# Mutating a minibinder against a probable cobyric acid synthase

The target is the GATase cobBQ-type domain of a probable cobyric acid synthase from *Thermoplasma acidophilum*.

Target sequence: GSKITIVRYPFMENYSDLDPLVYTSTGYNYVTAENASDLSDADLIVLPGSKNVFADLEYMRKNGIDKIIIENAGRAKILGICGGYQMLGQRITMGEISADGLGLLRAKTNYERTKTTRSVRYRVDNTLMSGTWEEGYEIHYGAVISLGGERMNETDKGPEGNVDANRLVFGTNIHGILANRSV

Starting minibinder: QTVEEQIDEYVEYYKKEFKQQVKILEKYRAEGDIDDEKFAKFIKVPEIMFELIMEDLEEAREEYEAEEAAQ

Predicted structure:
């Protein structure tokens, strides 16, 4: 029985990425400022997408959620999807504005004019889910640039995502990752 | 549904999304959760994203029109 927590920040995206957790009776709960201590008991911490990563980073920092995530990074698995992946990196830049990420992944994000929307075939390391080839899709304007380290996925378009040195923190732009049937 | 109608739906959807962000940020400033400097910074996100999305939609319209003209 794994305890899964999902960080719910004010500008969280309402993607279907979380549907597998809802419909499979997998135990999960949302974490906000009121119950942030629940992150300390989690086996998996999920940072979902964000409509405003700068404001959501501020929310987390103001409420100490960032500190708790960082304190538990050596114990829990942590998965960032899209905006959540961006927040786990080193830095996010959008035009003239920027903010430091949580620094848990060797990546940085630059928002670019060209949006990426595509179907992708991928294979993920099975420490979080199955390593078989699956289909997913990417939708994002933020280009995440790897600064080194292991990549989370192999894709038909090349390596994708990031993994930390301890193989506990994962980041990806691939939507549908939690629906991977091999888990 | 025509391509033009689909684009209009996306424009309206993203306008509503960005109005919602502004409303939330105004509330946070009023409650003292963020100061004026942070408000000015965070409000730029929906502004920049709207510009990027509108440019993307215009490119899609041009691409569709070019395909139609080629037939």
């Amino acid at each position: 029985g794994s305890k899964i927590t999902i960080v719910r920040y004010p500008f969280m995206e309402n993607y279907s990425d979380l549907d597998p957790l809802v419909y499979t009776s997998t135990g999960y709960n949302y974490v906000t400022a009121e119950n942030a201590s629940d992150l300390s008991d989690a086996d998996l911490i999920v940072l979902p997408g964000s409509k405003n990563v700068f404001a959501d980073l501020e929310y987390m920092r103001k409420n100490g959620i960032d500190k708790i995530i960082i304190e538990n990074a050596g114990r829990a698995k942590i998965l960032g999807i899209c905006g959540g992946y961006q927040m786990l990196g080193q830095r996010i830049t959008m035009g003239e504005i920027s903010a430091d990420g949580l620094g848990l992944l060797r990546a940085k994000t630059n928002y670019e004019r060209t949006k990426t929307t595509r179907s992708v075939r991928y294979r993920v390391d099975n420490t979080l889910m199955s390593g078989t080839w699956e289909e997913g899709y990417e939708i994002h304007y933020g280009a995440v640039i790897s600064l080194g380290g292991e990549r989370m996925n192999e894709t038909d378009k090349g390596p994708e995502g990031n993994v930390d040195a301890n193989r506990l923190v994962f980041g990806t732009n691939i939507h549908g990752i939690l629906a991977n049937r091999s888990v | 549904q025509t391509v033009e109608e689909q684009i209009d739906e996306y424009v309206e959807y993203y306008k509503k999304e960005f109005k919602q962000q502004v409303k939330i940020l105004e509330k946070y400033r009023a409650e003292g959760d963020i100061d004026d400097e942070k408000f000015a910074k965070f409000i730029k996100v929906p502004e920049i994203m709207f510009e990027l999305i509108m440019e993307d939609l215009e490119e899609a319209r041009e691409e569709y029109e070019a395909e139609e003209a080629a037939q």

All structures and effects described here come from a model's assessment of the predicted interface, not from measurement.

## The binder's loop and flanking helices

The first mutant, with asparagine in place of both Asp33 and Ile34 in the binder's loop, is less likely to bind, by the model. Asn33 still rests against target Lys62 and adds a backbone hydrogen bond to it, while residue 34 continues to graze target Glu58. Losing a negative charge beside the lysine may matter, but the contacts offer no clear explanation. The starting sequence remains the working design.

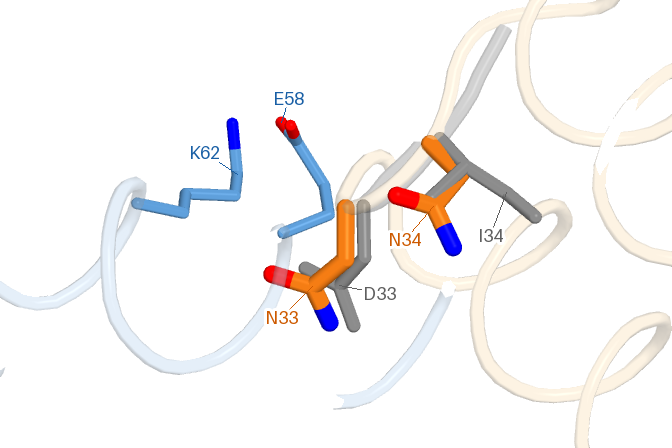
Asparagine in place of Asp33 and Ile34 near target Glu58 and Lys62, with old side chains gray, new ones orange and target residues blue. Throughout, dashed lines are the polar contacts of just the one model drawn; the text follows the consensus of the predictions, so the two can differ.

Lysine in place of Gln21, together with arginine in place of Ile53, is predicted to be strongly deleterious. In the working design, Gln21 of helix 1 lies against target Phe11 and hydrogen-bonds to target Asn52 and the Lys51 backbone, while Ile53 of helix 2 meets target Tyr141. The mutant cannot be placed reliably, so its contacts are unknown. Repulsion from a surface bearing Lys51 and Arg113 is one possible cause.

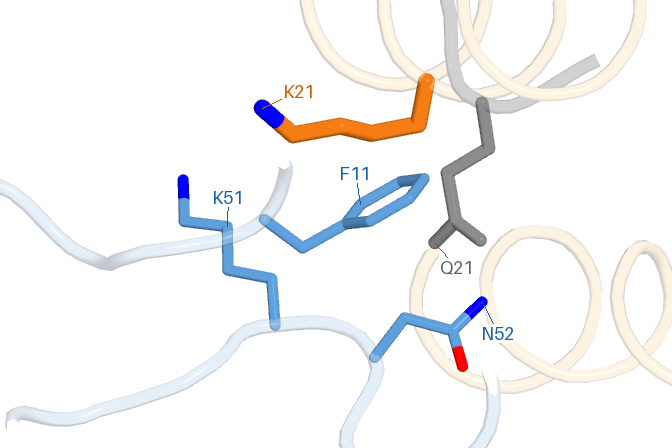
Lysine in place of Gln21, with target Phe11, Lys51 and Asn52.

With leucine in place of Tyr28 and proline in place of Glu55, predicted binding is essentially unchanged, and neither mutation is kept. Leu28, in helix 1, preserves the contact with target Pro10. In helix 2, Pro55 touches target Arg113 but cannot form the glutamate's salt bridge. Both positions appear tolerant, although opposing effects could cancel.

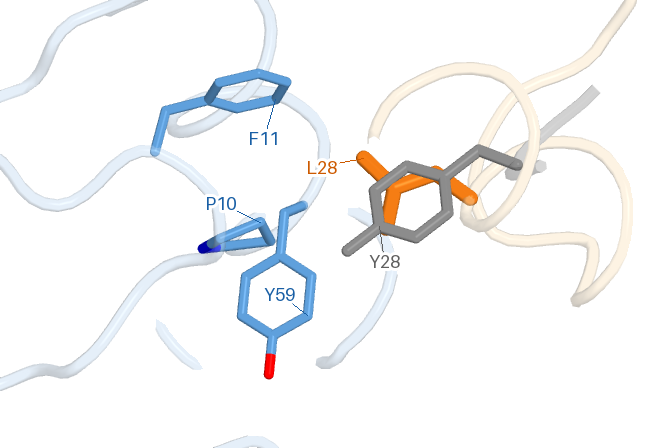
Leucine in place of Tyr28, with target Pro10, Phe11 and Tyr59.

A mutant carrying arginine in place of Ile24 and proline in place of Leu52 is expected to be a weaker binder. Arg24 stays against target Phe11 and adds a hydrogen bond to the target's Pro10 backbone. Pro52 retains the leucine's contact with target Arg113 but loses target Tyr141, and the salt bridge from binder Glu59 to that arginine disappears. Proline plausibly both covers less surface and strains helix 2.

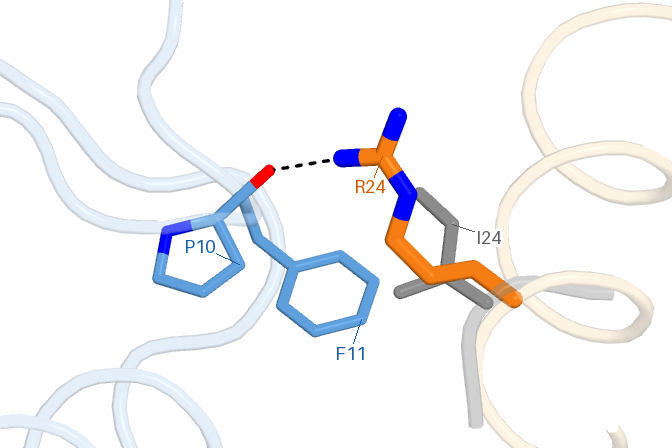
Arginine in place of Ile24, beside target Pro10 and Phe11.

Phenylalanine in place of Tyr28 and valine in place of Ile53 together improve predicted binding, and both enter the working design. Their target partners are still Pro10 and Tyr141, respectively. A ring without a hydroxyl may better suit the nonpolar proline, though the contacts do not reveal the source of the gain. Binder Glu59 again loses its salt bridge, which suggests that this interaction is dispensable.

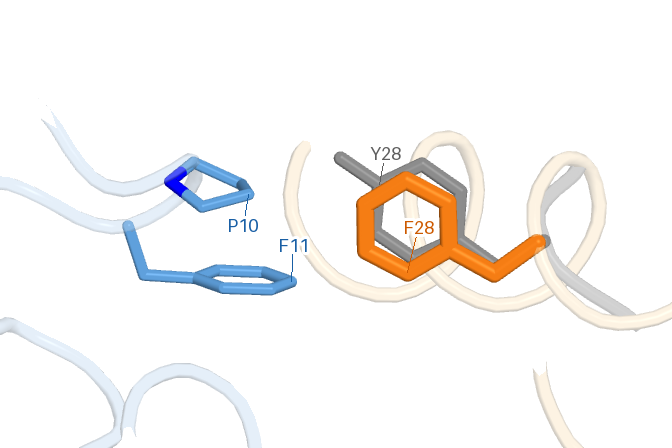
Phenylalanine in place of Tyr28, beside target Pro10 and Phe11.

## Around target Lys51 and Asn52

Asparagine in place of Glu17, paired with alanine in place of Leu25, reduces predicted binding. Both lie in helix 1. The neutral Asn17 touches target Lys51 without the former salt bridge, and the short Ala25 scarcely reaches target Phe11, against which the leucine rested. The binder also shifts, and its Lys41 parts from target Ile97 and Ser98. Either the lost charge or the lost bulk could be responsible.

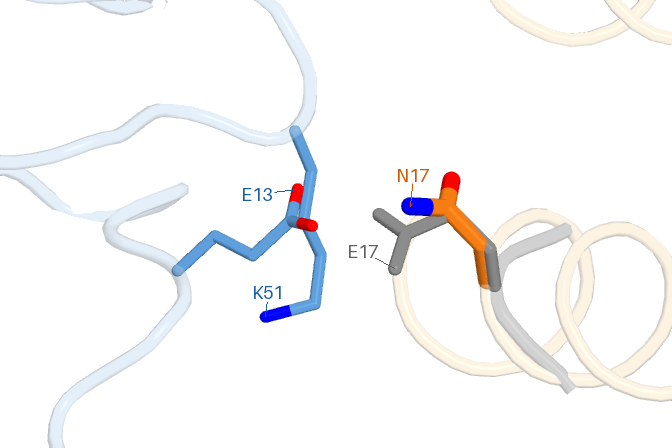
Asparagine in place of Glu17 near target Glu13 and Lys51, with the old binder superimposed on the new pose.

Glutamate in place of Gln21 and valine in place of Ile48 make the design less likely to bind, by the model. Glu21 contacts target Phe11 and Lys51 but lacks the amide donor of glutamine, and the hydrogen bonds at this position vanish. In helix 2, Val48 still meets target Met94, although the neighbouring binder Met49 no longer does. The cost may lie in confining a charge beside an aromatic ring, or in thinner nonpolar packing.

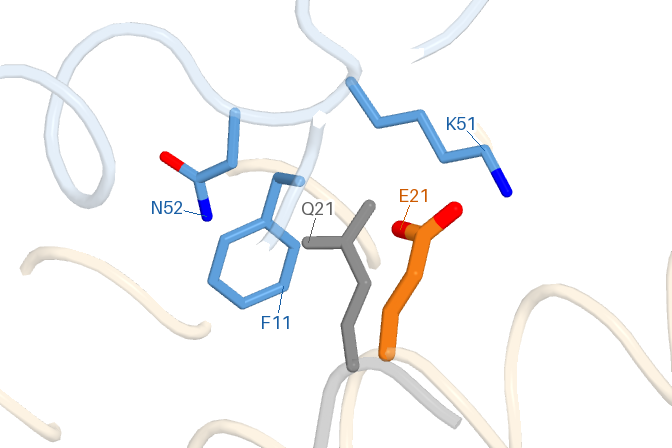
Glutamate in place of Gln21, with target Phe11, Lys51 and Asn52.

The combination of aspartate in place of Glu17 and serine in place of Pro46 is predicted to be beneficial and is carried forward. The shorter acid keeps the salt bridge to target Lys51. Ser46 hydrogen-bonds to target Asn52, which the proline only brushed, and may also let helix 2 adopt a more regular shape. Binder Gln21 gives up its hydrogen bonds, so these do not appear essential.

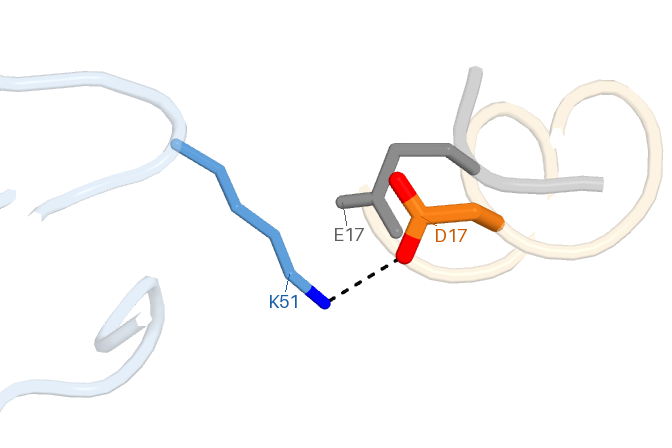
Aspartate in place of Glu17, beside target Lys51.

## The face of helix 2 and the patch at target Phe11

With alanine in place of Val45 and tryptophan in place of Leu52, the mutant is expected to be a stronger binder and becomes the working design. Val45 touched target Asn52, Phe54, Met94 and Ile97, of which alanine keeps only Phe54. Trp52 extends the leucine's hold on target Arg113 and Tyr141 to Tyr111 and Glu112, and binder Asp56 gains a salt bridge to that arginine. The broad indole suits aromatic and guanidinium neighbours and may drive the gain, but neither mutation is tested alone.

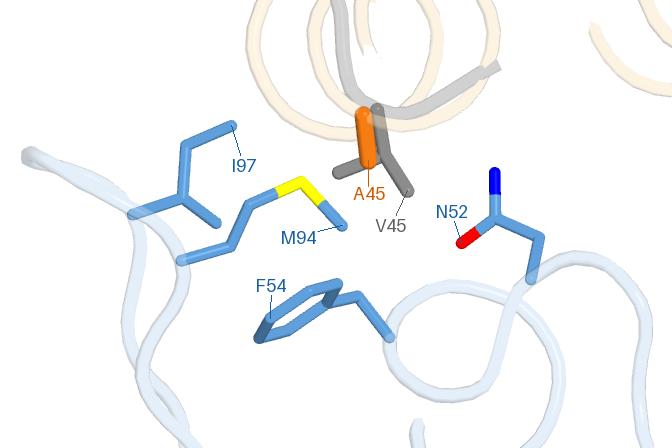
Alanine in place of Val45, among target Asn52, Phe54, Met94 and Ile97.

Histidine in place of Leu25, with isoleucine in place of Val53, is predicted to be neutral, and the working design stands. His25 takes over the contact with target Phe11, and Ile53 meets target Tyr141 as valine does. Maintaining these contacts may matter more than the exact side chain.

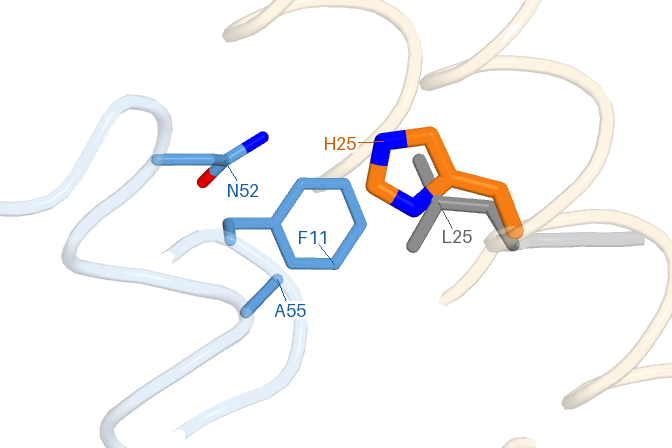
Histidine in place of Leu25, with target Phe11, Asn52 and Ala55.

When the binder has methionine in place of Tyr13 and phenylalanine in place of Ile48, predicted binding is reduced. Tyr13, in helix 1, only skimmed target Lys51, and methionine finds no lasting partner. Phe48 reaches target Tyr111 as well as Met94, but the binder shifts, separating its Lys44 from target Ile97 and breaking its Asp56 salt bridge. The ring may be too bulky for the original fit.

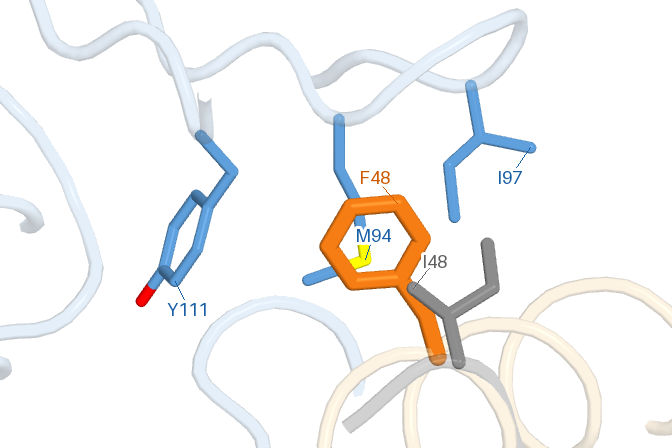
Phenylalanine in place of Ile48, with target Met94, Ile97 and Tyr111.

Alanine in place of Lys44 and arginine in place of Glu63 leave predicted binding about the same and are not retained. Ala44 loses most of the lysine's contact with target Ile97, while residue 63, farther along helix 2, has no stable partner in either form. Both positions seem peripheral.

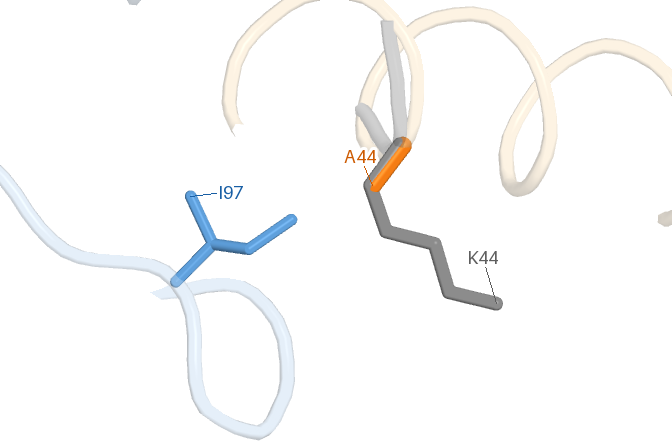
Alanine in place of Lys44, beside target Ile97.

Valine in place of Ile34 and tyrosine in place of Met49 are jointly predicted to be deleterious. The loop residue remains at the margin of target Glu58. Met49 spanned target Met94, Tyr111 and Tyr141, whereas tyrosine meets only Tyr141. A flexible thioether probably follows this surface better than a rigid ring.

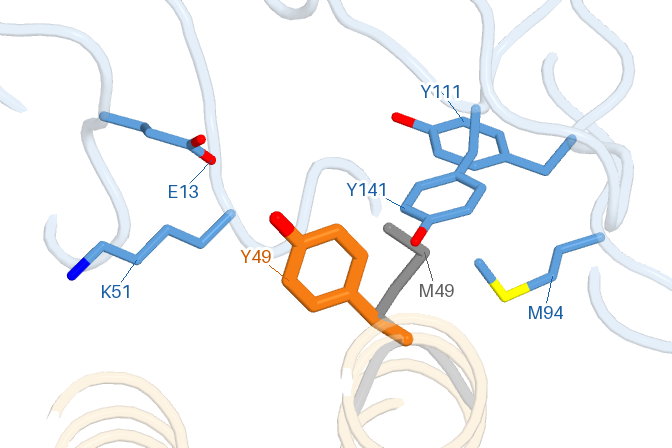
Tyrosine in place of Met49, with target Glu13, Lys51, Met94, Tyr111 and Tyr141.

## Helix 1 and the target helix bearing Glu58

Tryptophan in place of Ile24, with histidine in place of Asp33, is expected to give a weaker binder. Trp24 keeps target Phe11 and adds Pro10 and Tyr59, while binder Phe28 exchanges target Pro10 for Tyr59. His33 forms a backbone hydrogen bond to target Lys62, which the aspartate now only grazes. The indole may displace Phe28 from a useful position, or the loop may miss its negative charge.

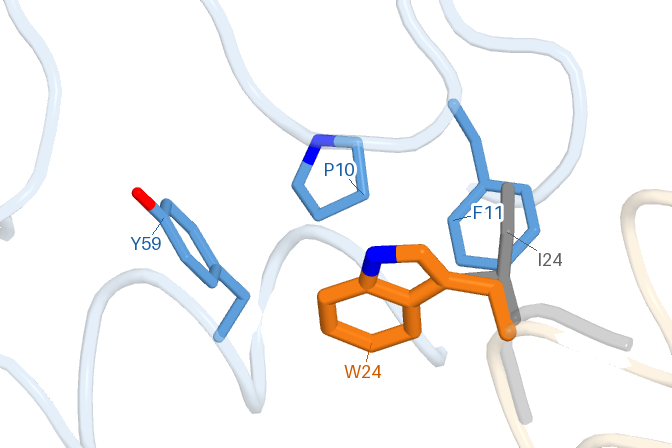
Tryptophan in place of Ile24, with target Pro10, Phe11 and Tyr59.

With proline in place of Asp17 and tyrosine in place of Lys38, predicted binding is greatly reduced. The new residues still touch target Lys51 and Glu58, respectively, but neither salt bridge survives, and binder Ser46 loses its hydrogen bond to target Asn52. Removing charge pairing from both helices is a likely cause, perhaps compounded by proline distorting helix 1.

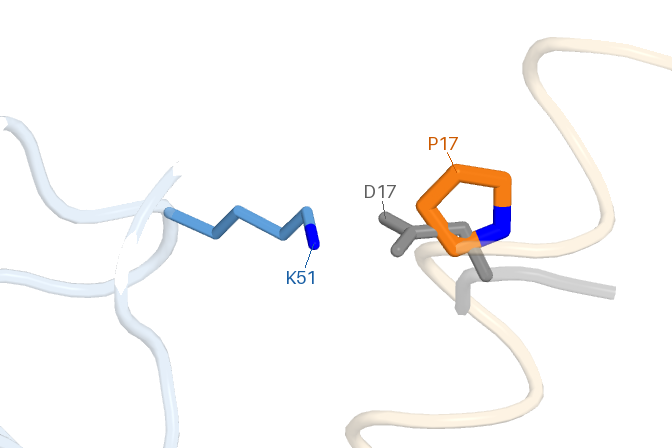
Proline in place of Asp17, beside target Lys51.

## The whole interface

The best design has aspartate in place of Glu17, phenylalanine in place of Tyr28, alanine in place of Val45, serine in place of Pro46, tryptophan in place of Leu52 and valine in place of Ile53. By the model, it is far more likely to bind than the starting sequence, and its interface is confidently predicted.

Final sequence: QTVEEQIDEYVEYYKKDFKQQVKILEKFRAEGDIDDEKFAKFIKASEIMFEWVMEDLEEAREEYEAEEAAQ

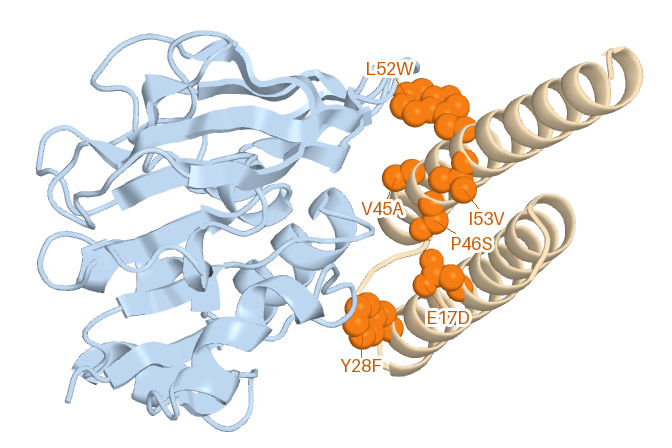
The final complex, with the target pale blue, the binder pale orange and side chains that differ from the start as orange spheres.

Because mutations come in pairs, preferences at single positions are inferences. The predictions favor a largely nonpolar face framed by complementary charges. In helix 1, Ile24, Leu25 and Phe28 cover target Pro10 and Phe11, helped by an uncharged Gln21. In helix 2, Phe42 and a small residue at 45 meet target Phe54, Ile48 and a flexible Met49 cover target Met94, and tryptophan at 52 with valine or isoleucine at 53 engages the region around target Tyr141. The favored polar partners are an acid at 17 for target Lys51, lysine at 38 for target Glu58, serine at 46 for target Asn52, and acids near target Arg113.

The predictions argue against charges at binder positions 21 and 53, large replacements at 24, aromatic rings at 48 or 49, and loss of the acids at 17 and 33. Introducing proline into a helix is risky, although it appears tolerated at 55. Added contacts alone do not ensure better predicted binding, particularly when they disturb the fit of neighbouring residues.